Fitting a minibinder to 5-deoxy-glucuronate isomerase

A phenylalanine sits on a strand of 5-deoxy-glucuronate isomerase from Enterobacteriaceae, offering a binder both an aromatic ring to lean on and a backbone to pair with. Here a 94-residue minibinder meets that site, and a script makes changes to it, always starting from the best design so far, the parent. Every structure is a model, and every verdict on binding comes from computation rather than measurement.

Target: MGFAAYQLQEGQVLELPAVEEERCLVLVAGRATVDTPLARFPEIGDRMSPFERRKPWAVYVTSGEAVKVQALTALELAVCSAPGKGTYATRLIAPQDIDAEARGKGHNQRYVHNILPEDKPADSLLVVEVYTNEGCTSSYPSHKHDVDNPPHETYLEETYYHRLNPPQGFCMQRVYTDDRALDECMAVYDKDVVKVPKGYHPGGDDGPGTTATT

Starting binder: GQEIESVTLTVRDLDTGTSFPPMTMSNGEPPGNLVFPFRLDPDVERYDLIADLDIVYRTSDGRRWRKRYRFRLRLRDGRHSSEQLEKFEAEEIR

Structure prediction before any mutation:
Amino acid sequence: MGFAAYQLQEGQVLELPAVEEERCLVLVAGRATVDTPLARFPEIGDRMSPFERRKPWAVYVTSGEAVKVQALTALELAVCSAPGKGTYATRLIAPQDIDAEARGKGHNQRYVHNILPEDKPADSLLVVEVYTNEGCTSSYPSHKHDVDNPPHETYLEETYYHRLNPPQGFCMQRVYTDDRALDECMAVYDKDVVKVPKGYHPGGDDGPGTTATT
Amino acid sequence: GQEIESVTLTVRDLDTGTSFPPMTMSNGEPPGNLVFPFRLDPDVERYDLIADLDIVYRTSDGRRWRKRYRFRLRLRDGRHSSEQLEKFEAEEIR
């Protein structure tokens, strides 16, 4: 499981080597051309800030393909990765491919762009973008799993990349598991990355590479 | 599992001695990760705050619990810092 955020200037090139992981490249802000040996996605991206609340452009990259990203503007790129077996081909994820939904109620109301959800082709990677308004909280409820299969279950690490507007604010993030193996609280600032390791849990969490925006 | 009944964030400004209005949110979803944002005006360049996060939740057996955290949060010269002042033990409540 991995995550990296990149800031590129116009004209700058990022090259990512072939690895035995599938990747989802999210154009958080800016425009780029993305190439792999088998596919080319020219001049994608349209929002210049995640706070425009428009759906992003992204690229799913199959395990084993190198990736070249040429920034056409200032570019903020999130690269999410997870173990992959090369089951699915490299493809574009355009805004029209992304479902938006509201989750929660009242003060837990948040808005979601499902960039790479469970029902779309990927070996193990899940990617969502979540917006939490002022006066609201966000929670990511545990996904239920059958505990009778623990030797064959893979527990997924969750990663939160936080963007805050205005940037001088903060979030209080609490991470807690039912077995109390993890019970921590932290202050989180703009562009911080929080990794949430999960011990086995009957409901399990499966949100690796999650992007959180306030 | 746990069901969060309320989350209250209380922020006090150590520079002025005054408090922001308490913010309380209801959250009926199962536990896991909780993210509670706090916004400041975009022109704020410095702060020194005490933040208390106070969580009331219900376990599946119907008992109610209270978990609290206290932090000192600072912004100075463009740099953020945080210090956990206290992590309170969970307490059963009526």

That phenylalanine is the target's Phe170. The binder's central strand, Gly32 to Phe38, runs between two target strands, pairing with Phe170 through Tyr176 on one side and with Ser138 and Tyr140 on the other.

The first mutant is V35I. On the central strand, Val35 pairs with the target's Ser138 and nestles against His162, Cys171 and Gln173. After V35I, the binder is predicted to bind as before. Isoleucine keeps these contacts and reaches Tyr160, so the extra carbon seems to fit without adding much. Valine stays.

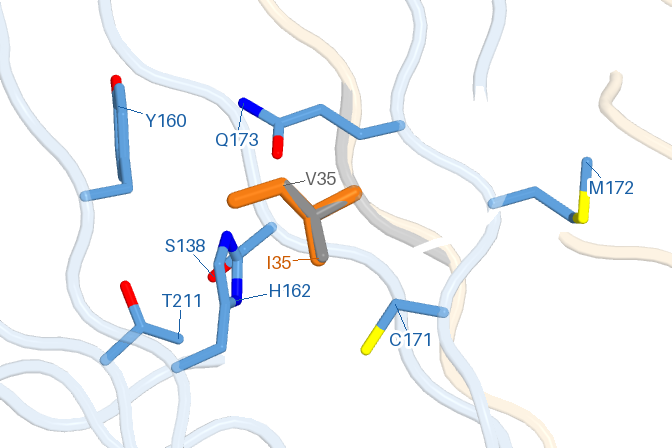
V35I near the target's Ser138, Tyr160, His162, Cys171 and Gln173, with the old side chain gray, the new one orange and target residues blue. Each close-up shows one of several predicted models, with close polar atoms joined by dashes; some don't hold up in repeat predictions, and the text doesn't count them.

K87R alters a strand lysine that forms a salt bridge with the target's Glu184 and a hydrogen bond to the Asp183 backbone. The mutant is predicted to match the parent, which is retained. Arginine makes no lasting target contact, suggesting that the lysine's links are dispensable.

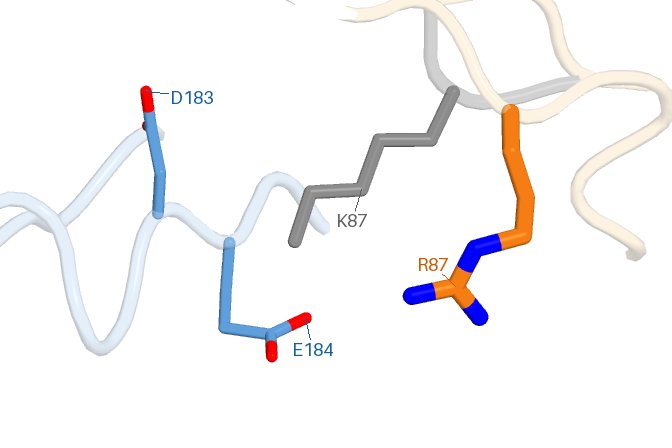
K87R with the target's Asp183 and Glu184.

P42A falls in a binder loop, where Pro42 rests against the target's Pro166 and hydrogen-bonds through its backbone to Gln168. The change improves predicted affinity, and this mutant becomes the parent. Alanine keeps both contacts, while the binder's Leu40 gains Gly169 and its Pro31 gains Ser139 and Tyr176. Removing the rigid ring may let the binder settle more closely.

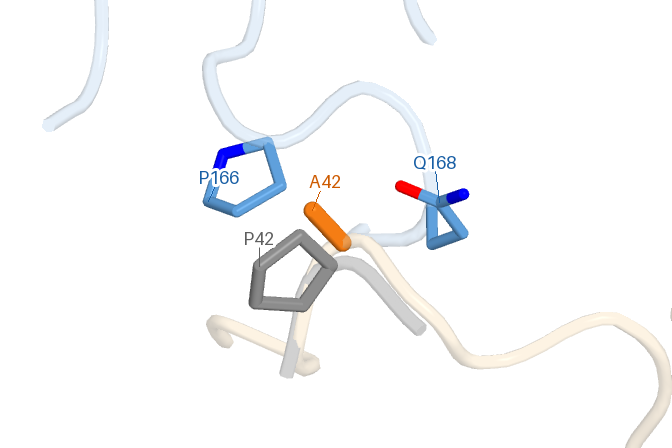
P42A with the target's Pro166 and Gln168.

L34I returns to the central strand, where Leu34 touches the target's Thr137 and pairs with the Arg174 backbone. The computed effect on binding is flat, so leucine stays. Isoleucine preserves the pairing and trades Thr137 for side-chain contact with Arg174, apparently an even exchange.

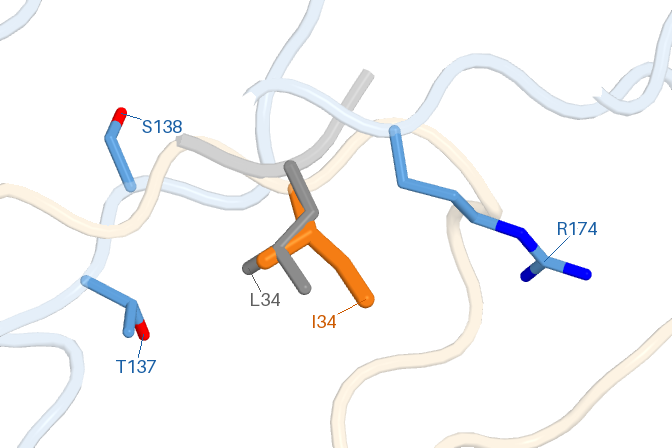
L34I with the target's Thr137, Ser138 and Arg174.

Y47W and S82G arrive together, on separate binder strands. Tyr47 hydrogen-bonds to the backbone of the target's Gln168, and Ser82 only grazes Ala187 and Tyr189. After these changes, the binder is predicted to bind far more loosely, and both are dropped. Tryptophan lies against Tyr189 but loses the hydrogen bond, while glycine may loosen its strand. Either could be responsible.

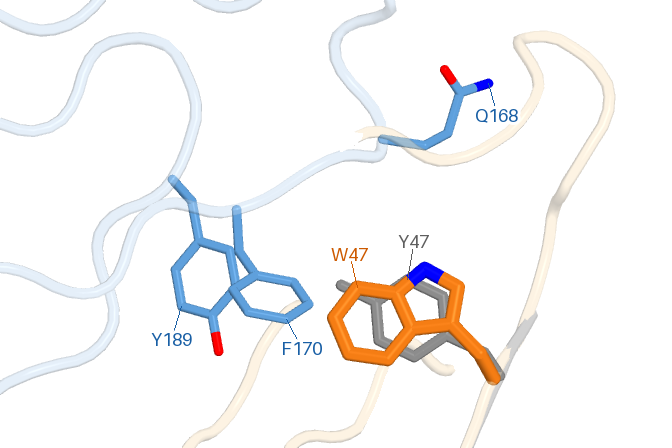
Y47W with the target's Gln168, Phe170 and Tyr189.

L49P replaces a strand leucine that leans on the target's Phe170. The mutant is expected to underperform the parent and is set aside. Proline loses touch with the ring and, having no backbone NH, probably disturbs its own strand too.

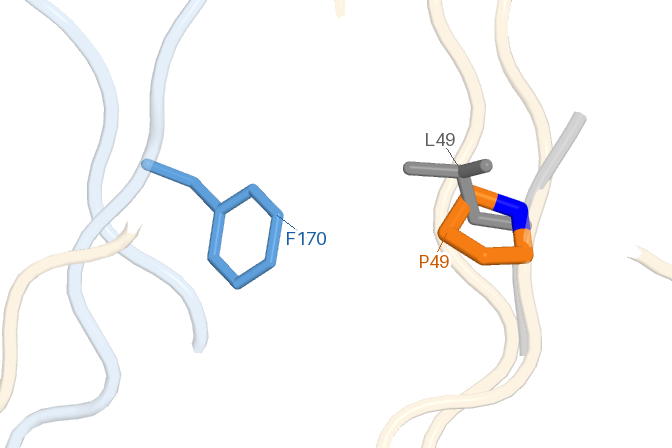
L49P with the target's Phe170.

P37I changes a central-strand proline that sits against the target's Thr132, Cys136 and Thr213. Predicted affinity is severely compromised, so proline stays. Isoleucine keeps Thr132, reaches Glu134 and Cys171, and pairs with the Gly135 backbone, but the binder's Asn33 loses its pairing with Tyr140. Proline may set a shape that the rest of the strand relies on.

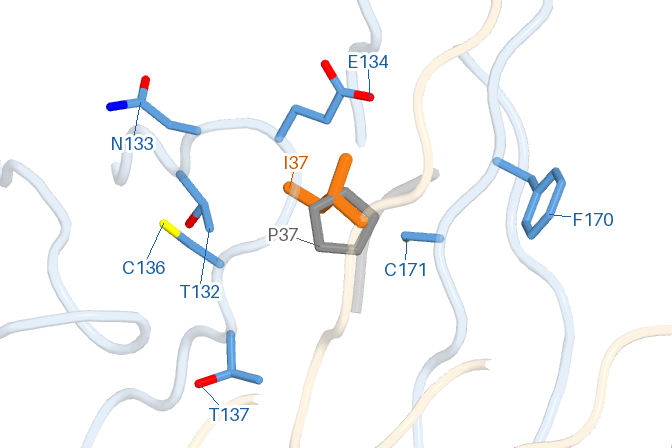
P37I with the target's Thr132, Glu134, Cys136 and Cys171.

L73Y enlarges another strand leucine that touches the target's Phe170. Against the parent, the computed outcome is strongly negative for binding, and the change is discarded. Tyrosine keeps Phe170 and adds Ala187 and Tyr189. More contact need not mean a better fit, and a bulky ring with a polar tip may crowd this greasy patch.

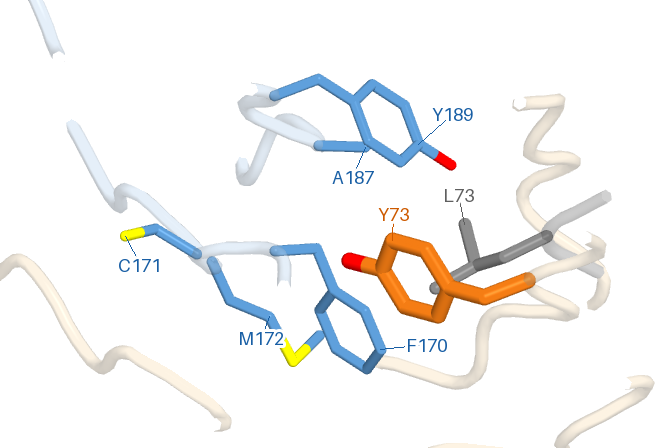
L73Y with the target's Phe170, Ala187 and Tyr189.

L40R puts a charge in a binder loop, where Leu40 lies along the target's Gln168 and Gly169. With arginine there, the binder is expected to bind as before, and the parent stands. The contacts at this position are the same, perhaps because arginine's long stem can stand in for leucine.

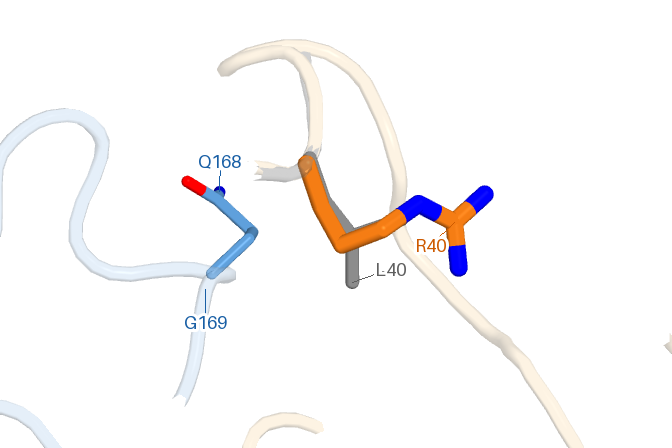
L40R with the target's Gln168 and Gly169.

F71W expands a strand aromatic that covers the target's Met172, Cys185 and Met186. The mutant is predicted to match the parent and is not kept. Tryptophan covers the same residues and adds a hydrogen bond to the Cys185 backbone, so either ring seems to serve.

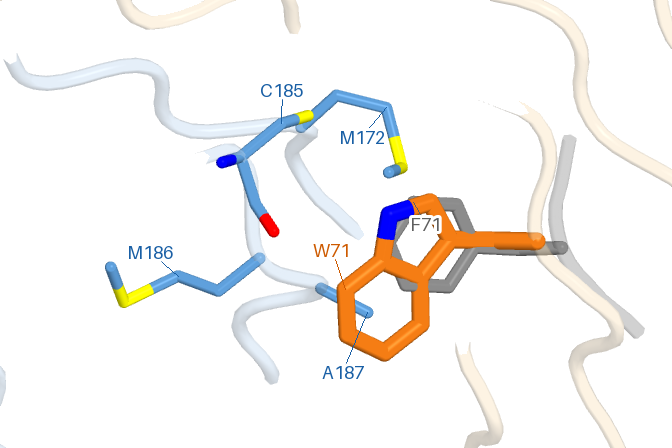
F71W with the target's Met172, Cys185 and Met186.

L53A trims a strand leucine that only brushes the target's Met172 and Cys185. Modelled affinity is compromised, and leucine is retained. Alanine makes no sustained contact, but so small a loss hardly explains the result. Leucine may support the binder's own fold.

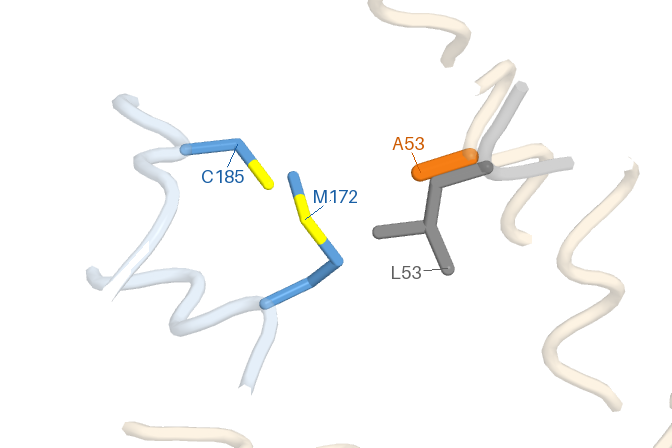
L53A with the target's Met172 and Cys185.

F36V and L40M come as a pair. The binder's Phe36 touches the target's Thr137 and pairs with the Met172 backbone, while its Leu40 meets Gln168 and Gly169. The computed outcome is positive for binding, making this the new parent. Both positions keep their partners, and the binder's Leu9 now reaches Met172. Valine suits a strand and may make room for that approach, but neither change can be credited alone.

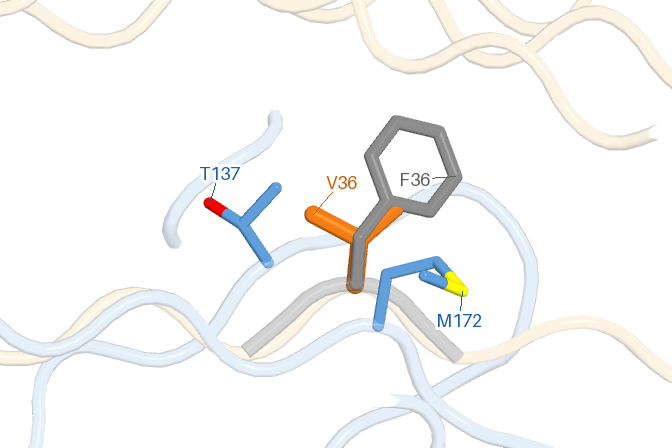
F36V with the target's Thr137 and Met172.

P30S lies in the loop leading into the central strand, where Pro30 has only glancing contact with the target's Tyr176. After P30S, the binder is predicted to bind more tightly, and the change is carried forward. Serine forms a backbone hydrogen bond with the target's Ser142, and the binder's Glu29 gains a hydrogen bond to Asn108. Replacing proline frees a backbone NH and relaxes the loop, which plausibly lets the pairing extend.

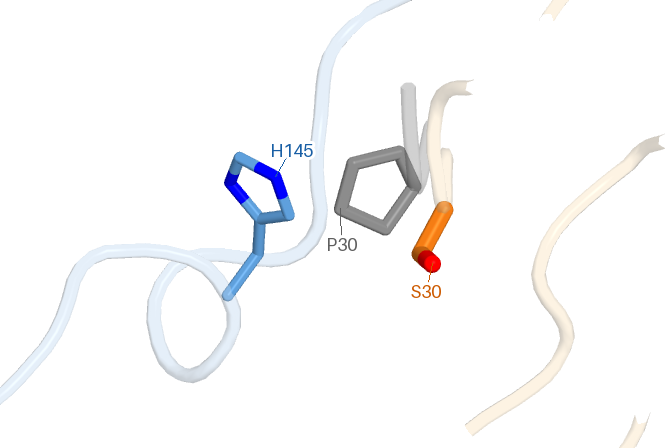
P30S with the target's His145.

R39K swaps a loop arginine that touches the target's Pro166 and forms a salt bridge with Glu134. The mutant is expected to equal the parent, so arginine stays. Lysine reproduces these contacts, suggesting that either long, positive side chain will do.

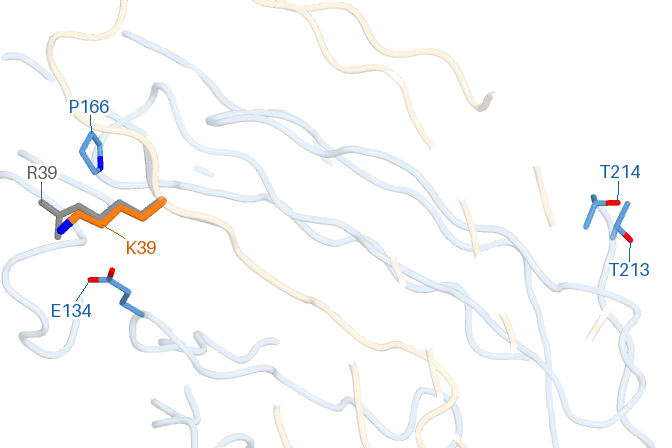
R39K with the target's Glu134 and Pro166.

Y69K replaces a strand tyrosine that hydrogen-bonds to the target's Arg174 and Asp183 and rests against Arg174 and Cys185. Predicted affinity suffers, and the change is dropped. Lysine keeps only Cys185, and the central strand loses its pairing with Tyr140. A flexible positive chain beside Arg174 is probably a poor substitute for a ring and hydroxyl.

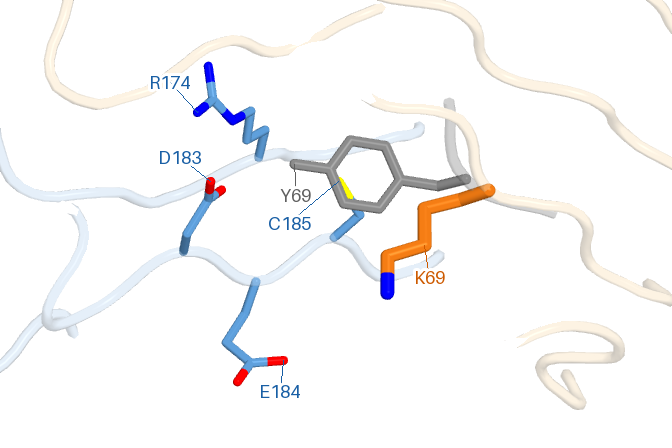
Y69K with the target's Arg174, Asp183 and Cys185.

L34W and P37G both alter the central strand, where Leu34 meets the target's Thr137 and Arg174, and Pro37 now touches just Thr132. The computed outcome is negative for binding, and the parent stands. Tryptophan keeps the Arg174 pairing and lies against Ser139 and Arg174, while glycine only skims the surface. Losing proline's shape would be consistent with P37I, but tryptophan's bulk could also be at fault.

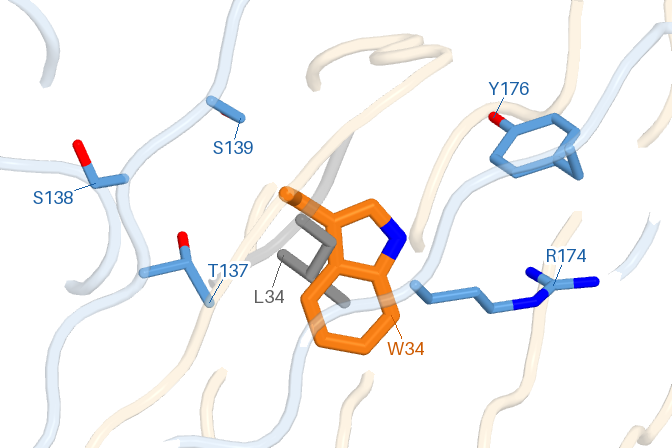
L34W with the target's Thr137, Ser139 and Arg174.

The best design carries P30S, F36V, L40M and P42A. Its interface is modelled with confidence, and it is predicted to bind far better than the start.

Final binder: GQEIESVTLTVRDLDTGTSFPPMTMSNGESPGNLVVPFRMDADVERYDLIADLDIVYRTSDGRRWRKRYRFRLRLRDGRHSSEQLEKFEAEEIR

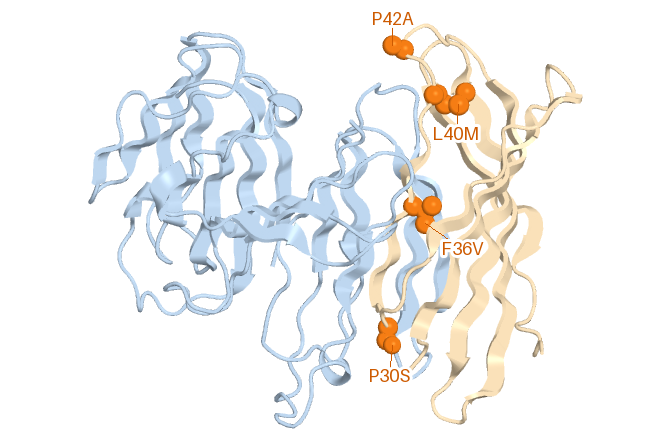
The final complex, with the target pale blue, the binder pale orange and side chains that differ from the start as orange spheres.

For this target, the predictions favor a binder strand that pairs with both flanking target strands, with medium aliphatic side chains at binder positions 34 to 36 and proline at 37. In the loops at either end, they prefer serine at 30 and alanine at 42 to proline. Around the target's Phe170 they favor leucines at binder positions 49 and 73, with leucine also at 53 and an aromatic at 71, near the target's Met172. Tyrosine suits position 69, where it bonds to the target's Arg174 and Asp183, and is worth keeping at 47, though that was never changed alone. Binder positions 39, 40 and 87 tolerate the long side chains tried. The changes to avoid are proline at 49, isoleucine at 37, tyrosine at 73, alanine at 53 and lysine at 69.